# Editing a nanobody against a Bacteroidia cofactor biosynthesis protein

The target was a dinitrogenase iron-molybdenum cofactor biosynthesis domain-containing protein from Bacteroidia.

Target sequence: MIIAIAANKNNLKALVDPHFGKCNWFCLYDTETHQNSFIENPASQNQENAGCDAAELLLVENISMAVAGRFGSKVVDVFRKNNIQMVIPEIQQTLSEIINHIK

Starting nanobody: QVQLVESGGGSVQAGGSLRLSCAASGKPNTIFRMGWFRQAPGKEREGVAALYTRLDFAYYADSVKGRFTVSLDNAKNTVYLQMNSLKPEDTALYYCAAWVFRRGRGGGLRIYVYWGQGTQVTVSA

All structures and binding outcomes here were computed, not measured.

## 1. R33G, Y52W, F57E

The first mutant changed the nanobody's R33 in CDR1, and Y52 and F57 in CDR2. Their contacts were unknown, since the starting design had no reliable placement on the target. With these edits, the complex was predicted to form less readily. The mutant's placement was uncertain too, and the start remained the working design.

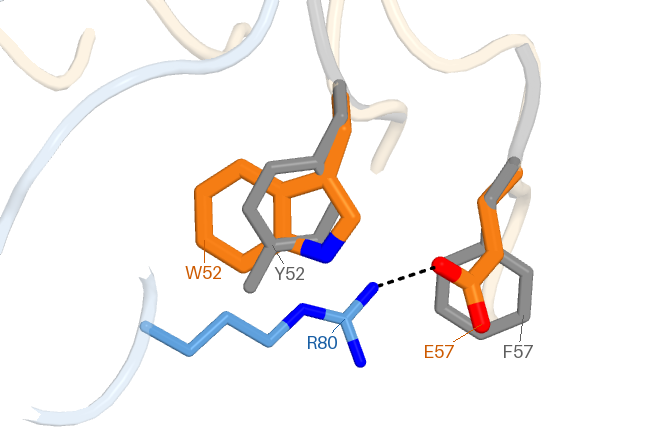
Y52W and F57E near target R80, with the old binder overlaid on the new pose (old side chains gray, new orange, target blue). Throughout, dashed lines are the polar contacts of just the one model drawn; the text goes by what most predictions agree on, which may be fewer bonds.

## 2. R54K, F57G, I111G

Next, an arginine became lysine and two hydrophobic residues became glycine, all without known contacts. Binding was expected to be poorer. No trustworthy pose emerged to explain why.

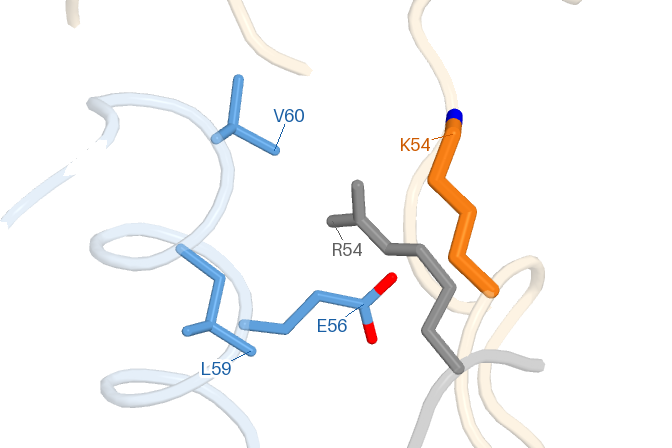
R54K beside target E56, L59 and V60.

## 3. Y59R, R103S

This pair added an arginine to CDR2 and removed one from CDR3, again with no established partners. Against the working design, the prediction came out worse, and the binding site stayed unresolved.

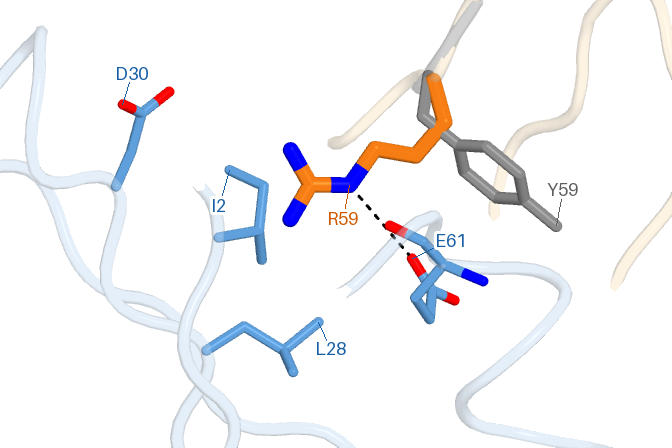
Y59R near target I2, L28, D30 and E61, with the old binder overlaid on the new pose.

## 4. F101W, L109T

In CDR3, still unplaced, one aromatic ring grew and a leucine became polar. The computed consequence was weaker binding, with no dependable contacts to interpret.

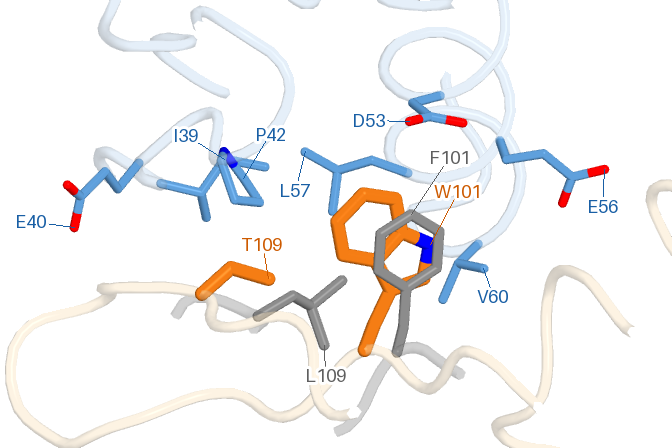
F101W and L109T among target I39, E40, P42, D53, E56, L57 and V60.

## 5. T53I, G108R

These edits put isoleucine in CDR2 and arginine in CDR3, replacing residues with no known partners. The mutant was predicted to far outperform the working design, and replaced it.

The nanobody now had a credible pose. Its R108 packed against target E40 and formed a salt bridge with it, while the I53 backbone hydrogen-bonded to target E56. A positive charge plausibly suited this acidic surface, and isoleucine may have shaped CDR2, but neither edit was tested alone.

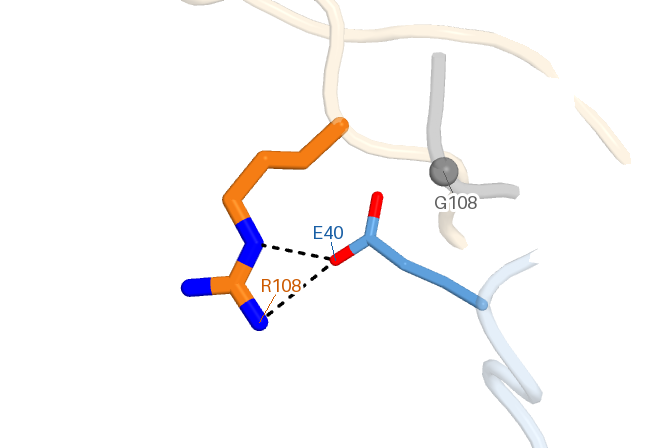
G108R beside target E40, with the old binder overlaid on the new pose.

## 6. F32L

In CDR1, F32 lay against D53 and E56 on a target helix. Upon its change to leucine, the complex was predicted to form far less readily. The pose became uncertain again. Leucine is also hydrophobic, so the ring's broad, flat shape was probably what mattered.

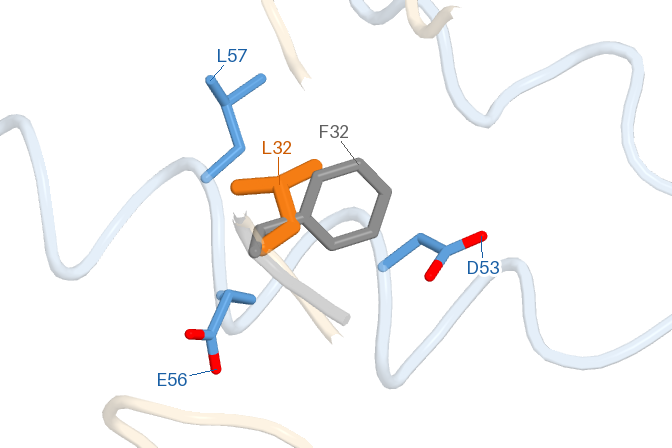
F32L beside target D53, E56 and L57.

## 7. L109V

This edit shortened CDR3's L109, which rested on target P42. Binding was expected to be better, and valine was carried forward.

V109 touched both target I39 and P42, and its backbone hydrogen-bonded to target E40. The binder also gained a backbone bond from G107 to target E40, a salt bridge from R103 to target E61, and packing of Y52 on target N49. Meanwhile I111 left target A43 and D53, and D56 lost its backbone bond to target K81. Valine favors extended backbones, which may have helped the loop lie along the target's strand.

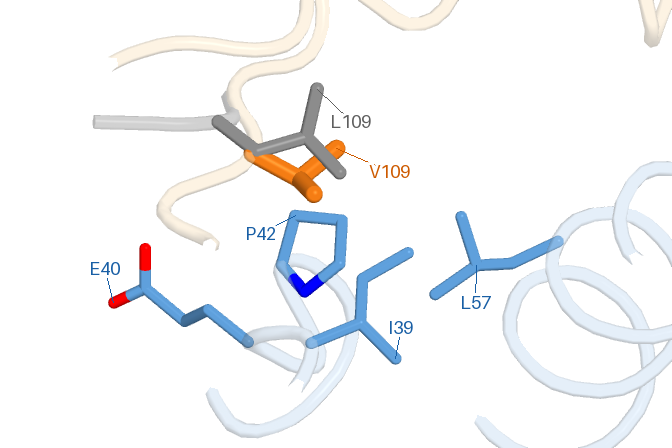
L109V beside target I39, E40, P42 and L57.

## 8. F57Y, V100T, Y112E

Binder F57 touched target C52 and K74, whereas V100 and Y112 in CDR3 had no consistent contacts. With all three made more polar, the prediction improved, and this became the working design.

Y57 additionally reached target V78. Binder D56 regained its backbone bond to target K81, though Y52 stopped packing on target N49. Tyrosine's extra reach is a plausible explanation, but T100 and E112, still off the interface, could have contributed indirectly.

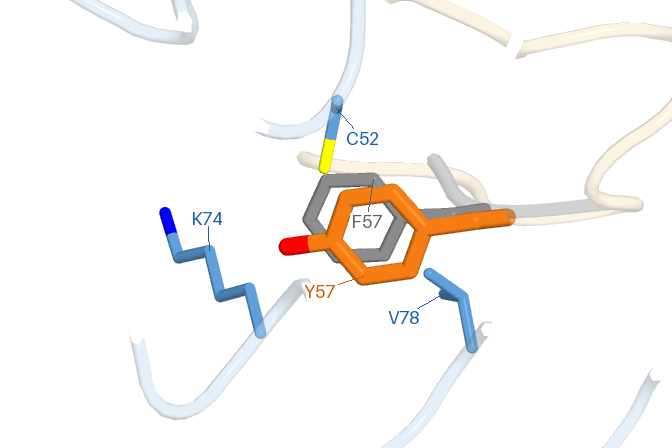
F57Y beside target C52, K74 and V78.

## 9. Y52V

Binder Y52 leaned on target C52, D53 and E56, hydrogen-bonding to D53 and the backbone of N49. The predicted consequence of swapping it for valine was much weaker binding.

V52 touched only target E56, and binder D56 lost both its links to target K81. Valine was probably too short to cover the helix, and its side chain cannot hydrogen-bond.

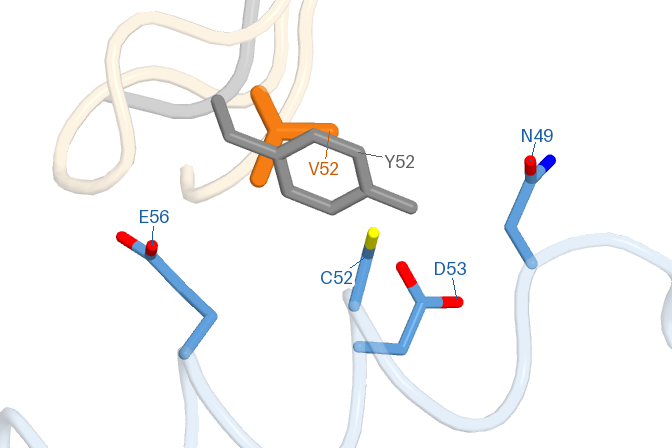
Y52V beside target N49, C52, D53 and E56.

## 10. R33K, Y52W, L55H

Alongside Y52, this mutant changed R33, which paired with target D53, and L55, which nestled among target C52, A55, E56, L59 and V78. It was predicted to underperform the working design.

K33 kept the salt bridge. W52 still bonded to target D53 but not N49, while H55 gained a hydrogen bond to target E56 and lost contact with A55. Binder I53 and D56 lost their backbone bonds. A bulkier ring, or a polar one in a mostly hydrophobic patch, may have disturbed CDR2.

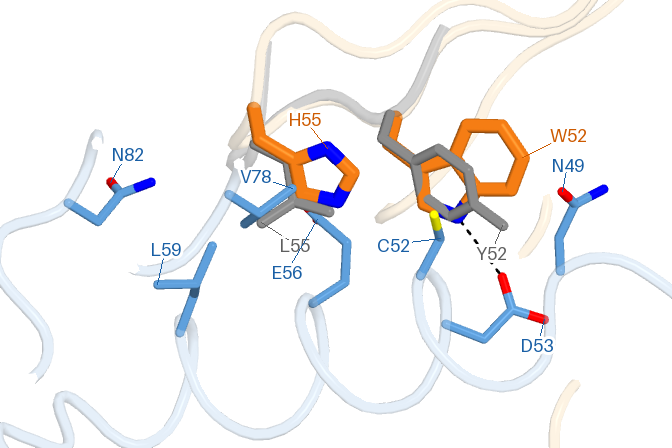
L55H and Y52W among target N49, C52, D53, E56, L59, V78 and N82.

## 11. F32L, Y52K, I111F

Here both F32 and Y52, the rings against target D53 and E56, were replaced, along with I111, which touched target P42. The complex was predicted to form far less readily.

K52 made a salt bridge with target D53 and F111 stayed on target P42, but L32 retained only target E56. The pose shifted, breaking the backbone bonds from binder I53 and R54 to target E56. New charge pairs apparently could not replace the rings, although F32L alone had already been very costly.

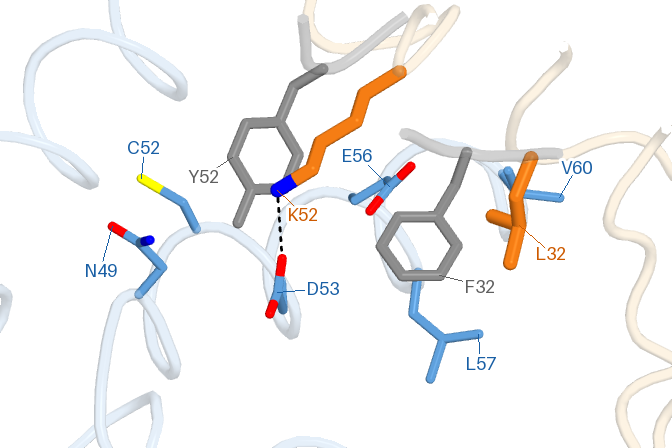
Y52K and F32L among target N49, C52, D53, E56, L57 and V60.

## 12. Y52M, D56Q, Y57W

These CDR2 edits replaced Y52 on the helix, D56 opposite target K81, and Y57 against target C52, K74 and V78. Binding was expected to be poorer.

M52 preserved the packing without the hydrogen bonds, Q56 made no lasting contact, and W57 lost target V78. Any of these losses could have contributed.

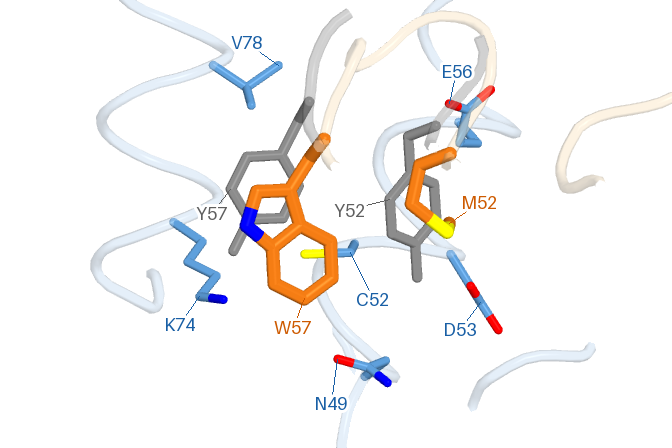
Y52M and Y57W among target N49, C52, D53, E56, K74 and V78.

## 13. Y52H

A smaller ring replaced the tyrosine that bonded to target N49 and D53. The prediction was about level with the working design, so tyrosine stayed.

H52 lay against target N49, C52 and E56 and kept the hydrogen bond to D53. A modest ring with a hydrogen-bond donor seemed sufficient, even without the bond to N49.

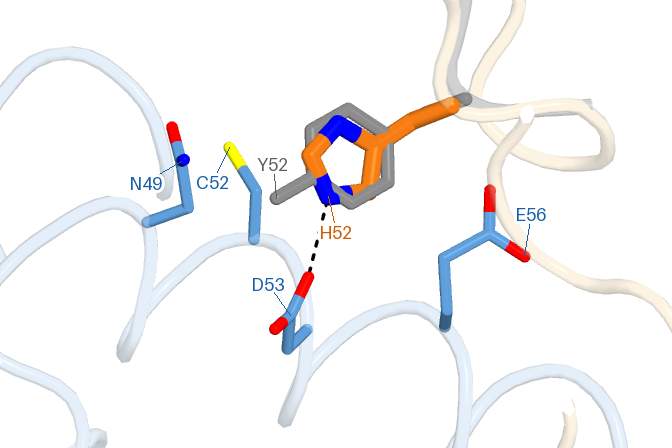
Y52H beside target N49, C52, D53 and E56.

## 14. G106Q

CDR3's G106 only grazed target W25 and F38. With glutamine there, computed binding held about steady, and the edit was not kept. Q106 merely brushed target W25, suggesting a peripheral position with room for a side chain.

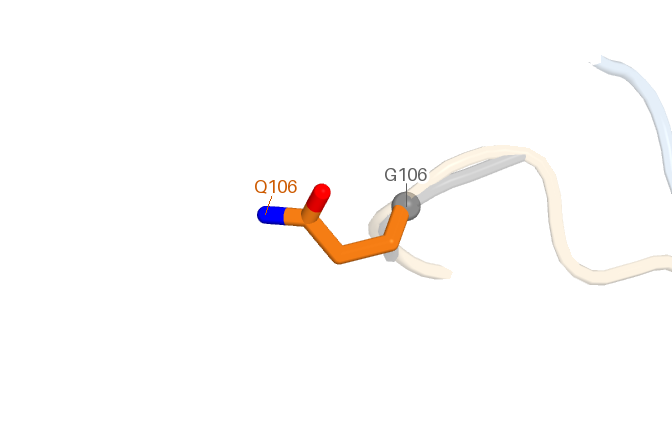
G106Q, with no target residue near enough to draw.

## 15. Y52E

This mutant put a carboxylate where Y52 had met target C52, D53 and E56. It was predicted to bind less well than the working design.

E52 sat close to the negative charges of target D53 and E56, making repulsion a likely cause. Binder F32, R54 and D56 also lost contacts.

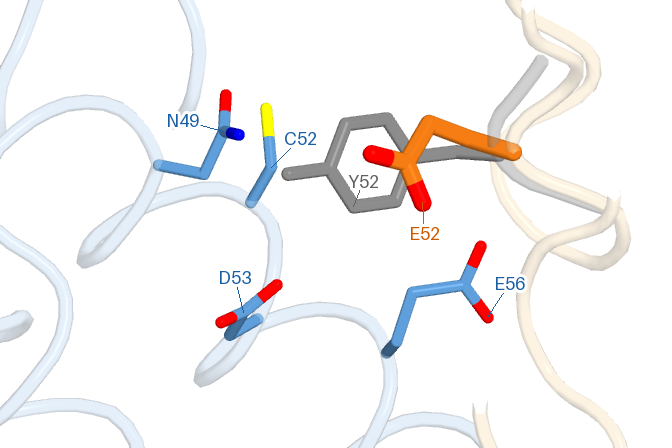
Y52E beside target N49, C52, D53 and E56.

## 16. F32L, Y57F, V109R

Binder F32 covered target D53 and E56, Y57 reached target V78, and V109 held the target's I39, E40 and P42. Upon editing all three, the complex was predicted to form far less readily.

R109 paired with target E61 but left E40 and P42. F57 lost target V78, and L32 traded target D53 for V60. As in mutant 11, the pose moved and binder I53 and R54 lost their backbone bonds to target E56. The shared F32L is a suspect, leaving the effect of V109R unclear.

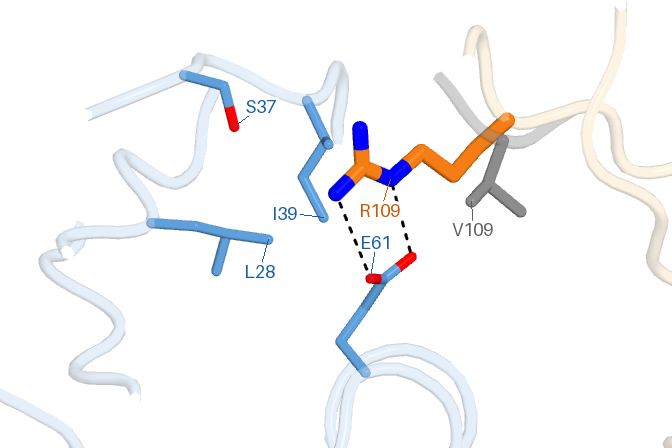
V109R near target L28, S37, I39 and E61, with the old binder overlaid on the new pose.

## 17. D56Q, V113E

Binder D56 held target K81 by a salt bridge and a backbone hydrogen bond, while CDR3's V113 had no regular partner. With both edited, binding was expected to be comparable, and the working design stood.

Q56 kept the backbone bond, E113 stayed off the interface, and binder Y59 gained a hydrogen bond to target N49. The salt bridge seemed dispensable, or its loss was offset.

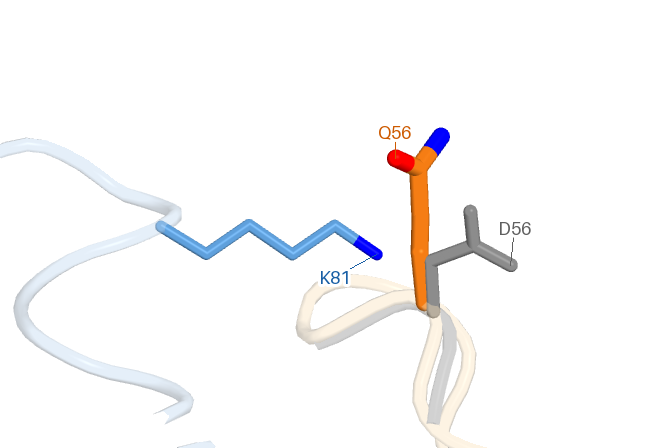
D56Q beside target K81.

## 18. F32K, Y59S, R103I

These edits replaced F32 on the target helix, Y59 at the fringe of target N49, and R103, the partner of target E61. The prediction was far worse than for the working design, and no reliable pose remained. Losing the F32 ring may have been enough, though the other edits could have added to the damage.

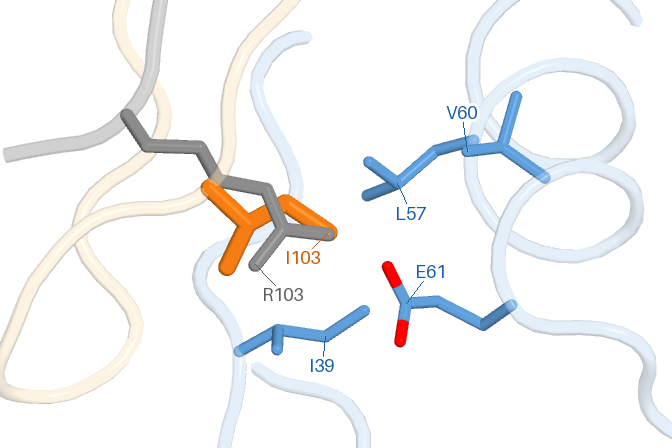
R103I beside target I39, L57, V60 and E61.

## What this target wants from a binder

The best design was mutant 8, carrying T53I, F57Y, V100T, G108R, L109V and Y112E. It had a confidently modelled interface and was predicted to bind far better than the start.

Final sequence: QVQLVESGGGSVQAGGSLRLSCAASGKPNTIFRMGWFRQAPGKEREGVAALYIRLDYAYYADSVKGRFTVSLDNAKNTVYLQMNSLKPEDTALYYCAAWTFRRGRGGRVRIEVYWGQGTQVTVSA

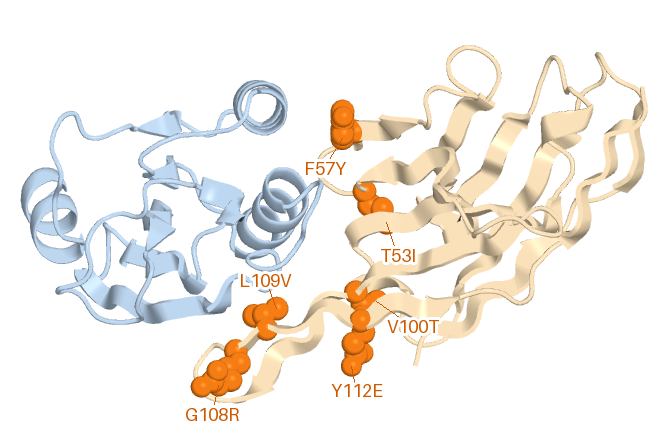
The final complex, with the target pale blue, the binder pale orange and side chains that differ from the start as orange spheres.

The predictions favor rings against the target's acidic helix: phenylalanine at binder position 32, and tyrosine or histidine at 52 to hydrogen-bond with target D53. Target E56 is central, bonding to the backbone of binder residues 53 to 55. Around it, binder R33, R54 and R103 pair with target D53, E56 and E61, respectively.

They also favor hydrophobic packing, with binder L55 and Y57 spanning target C52 and V78, and F101 and I111 meeting target P42. A compact valine suits binder position 109, where its backbone and that of G107 bond to target E40. Binder positions 56, 106 and 113 appear more tolerant.

Above all, the predictions argue against removing the ring at binder position 32, or placing a small aliphatic or acidic residue at 52. Even on this acidic surface, new salt bridges did not rescue mutants that had lost ring packing and backbone bonds to target E56.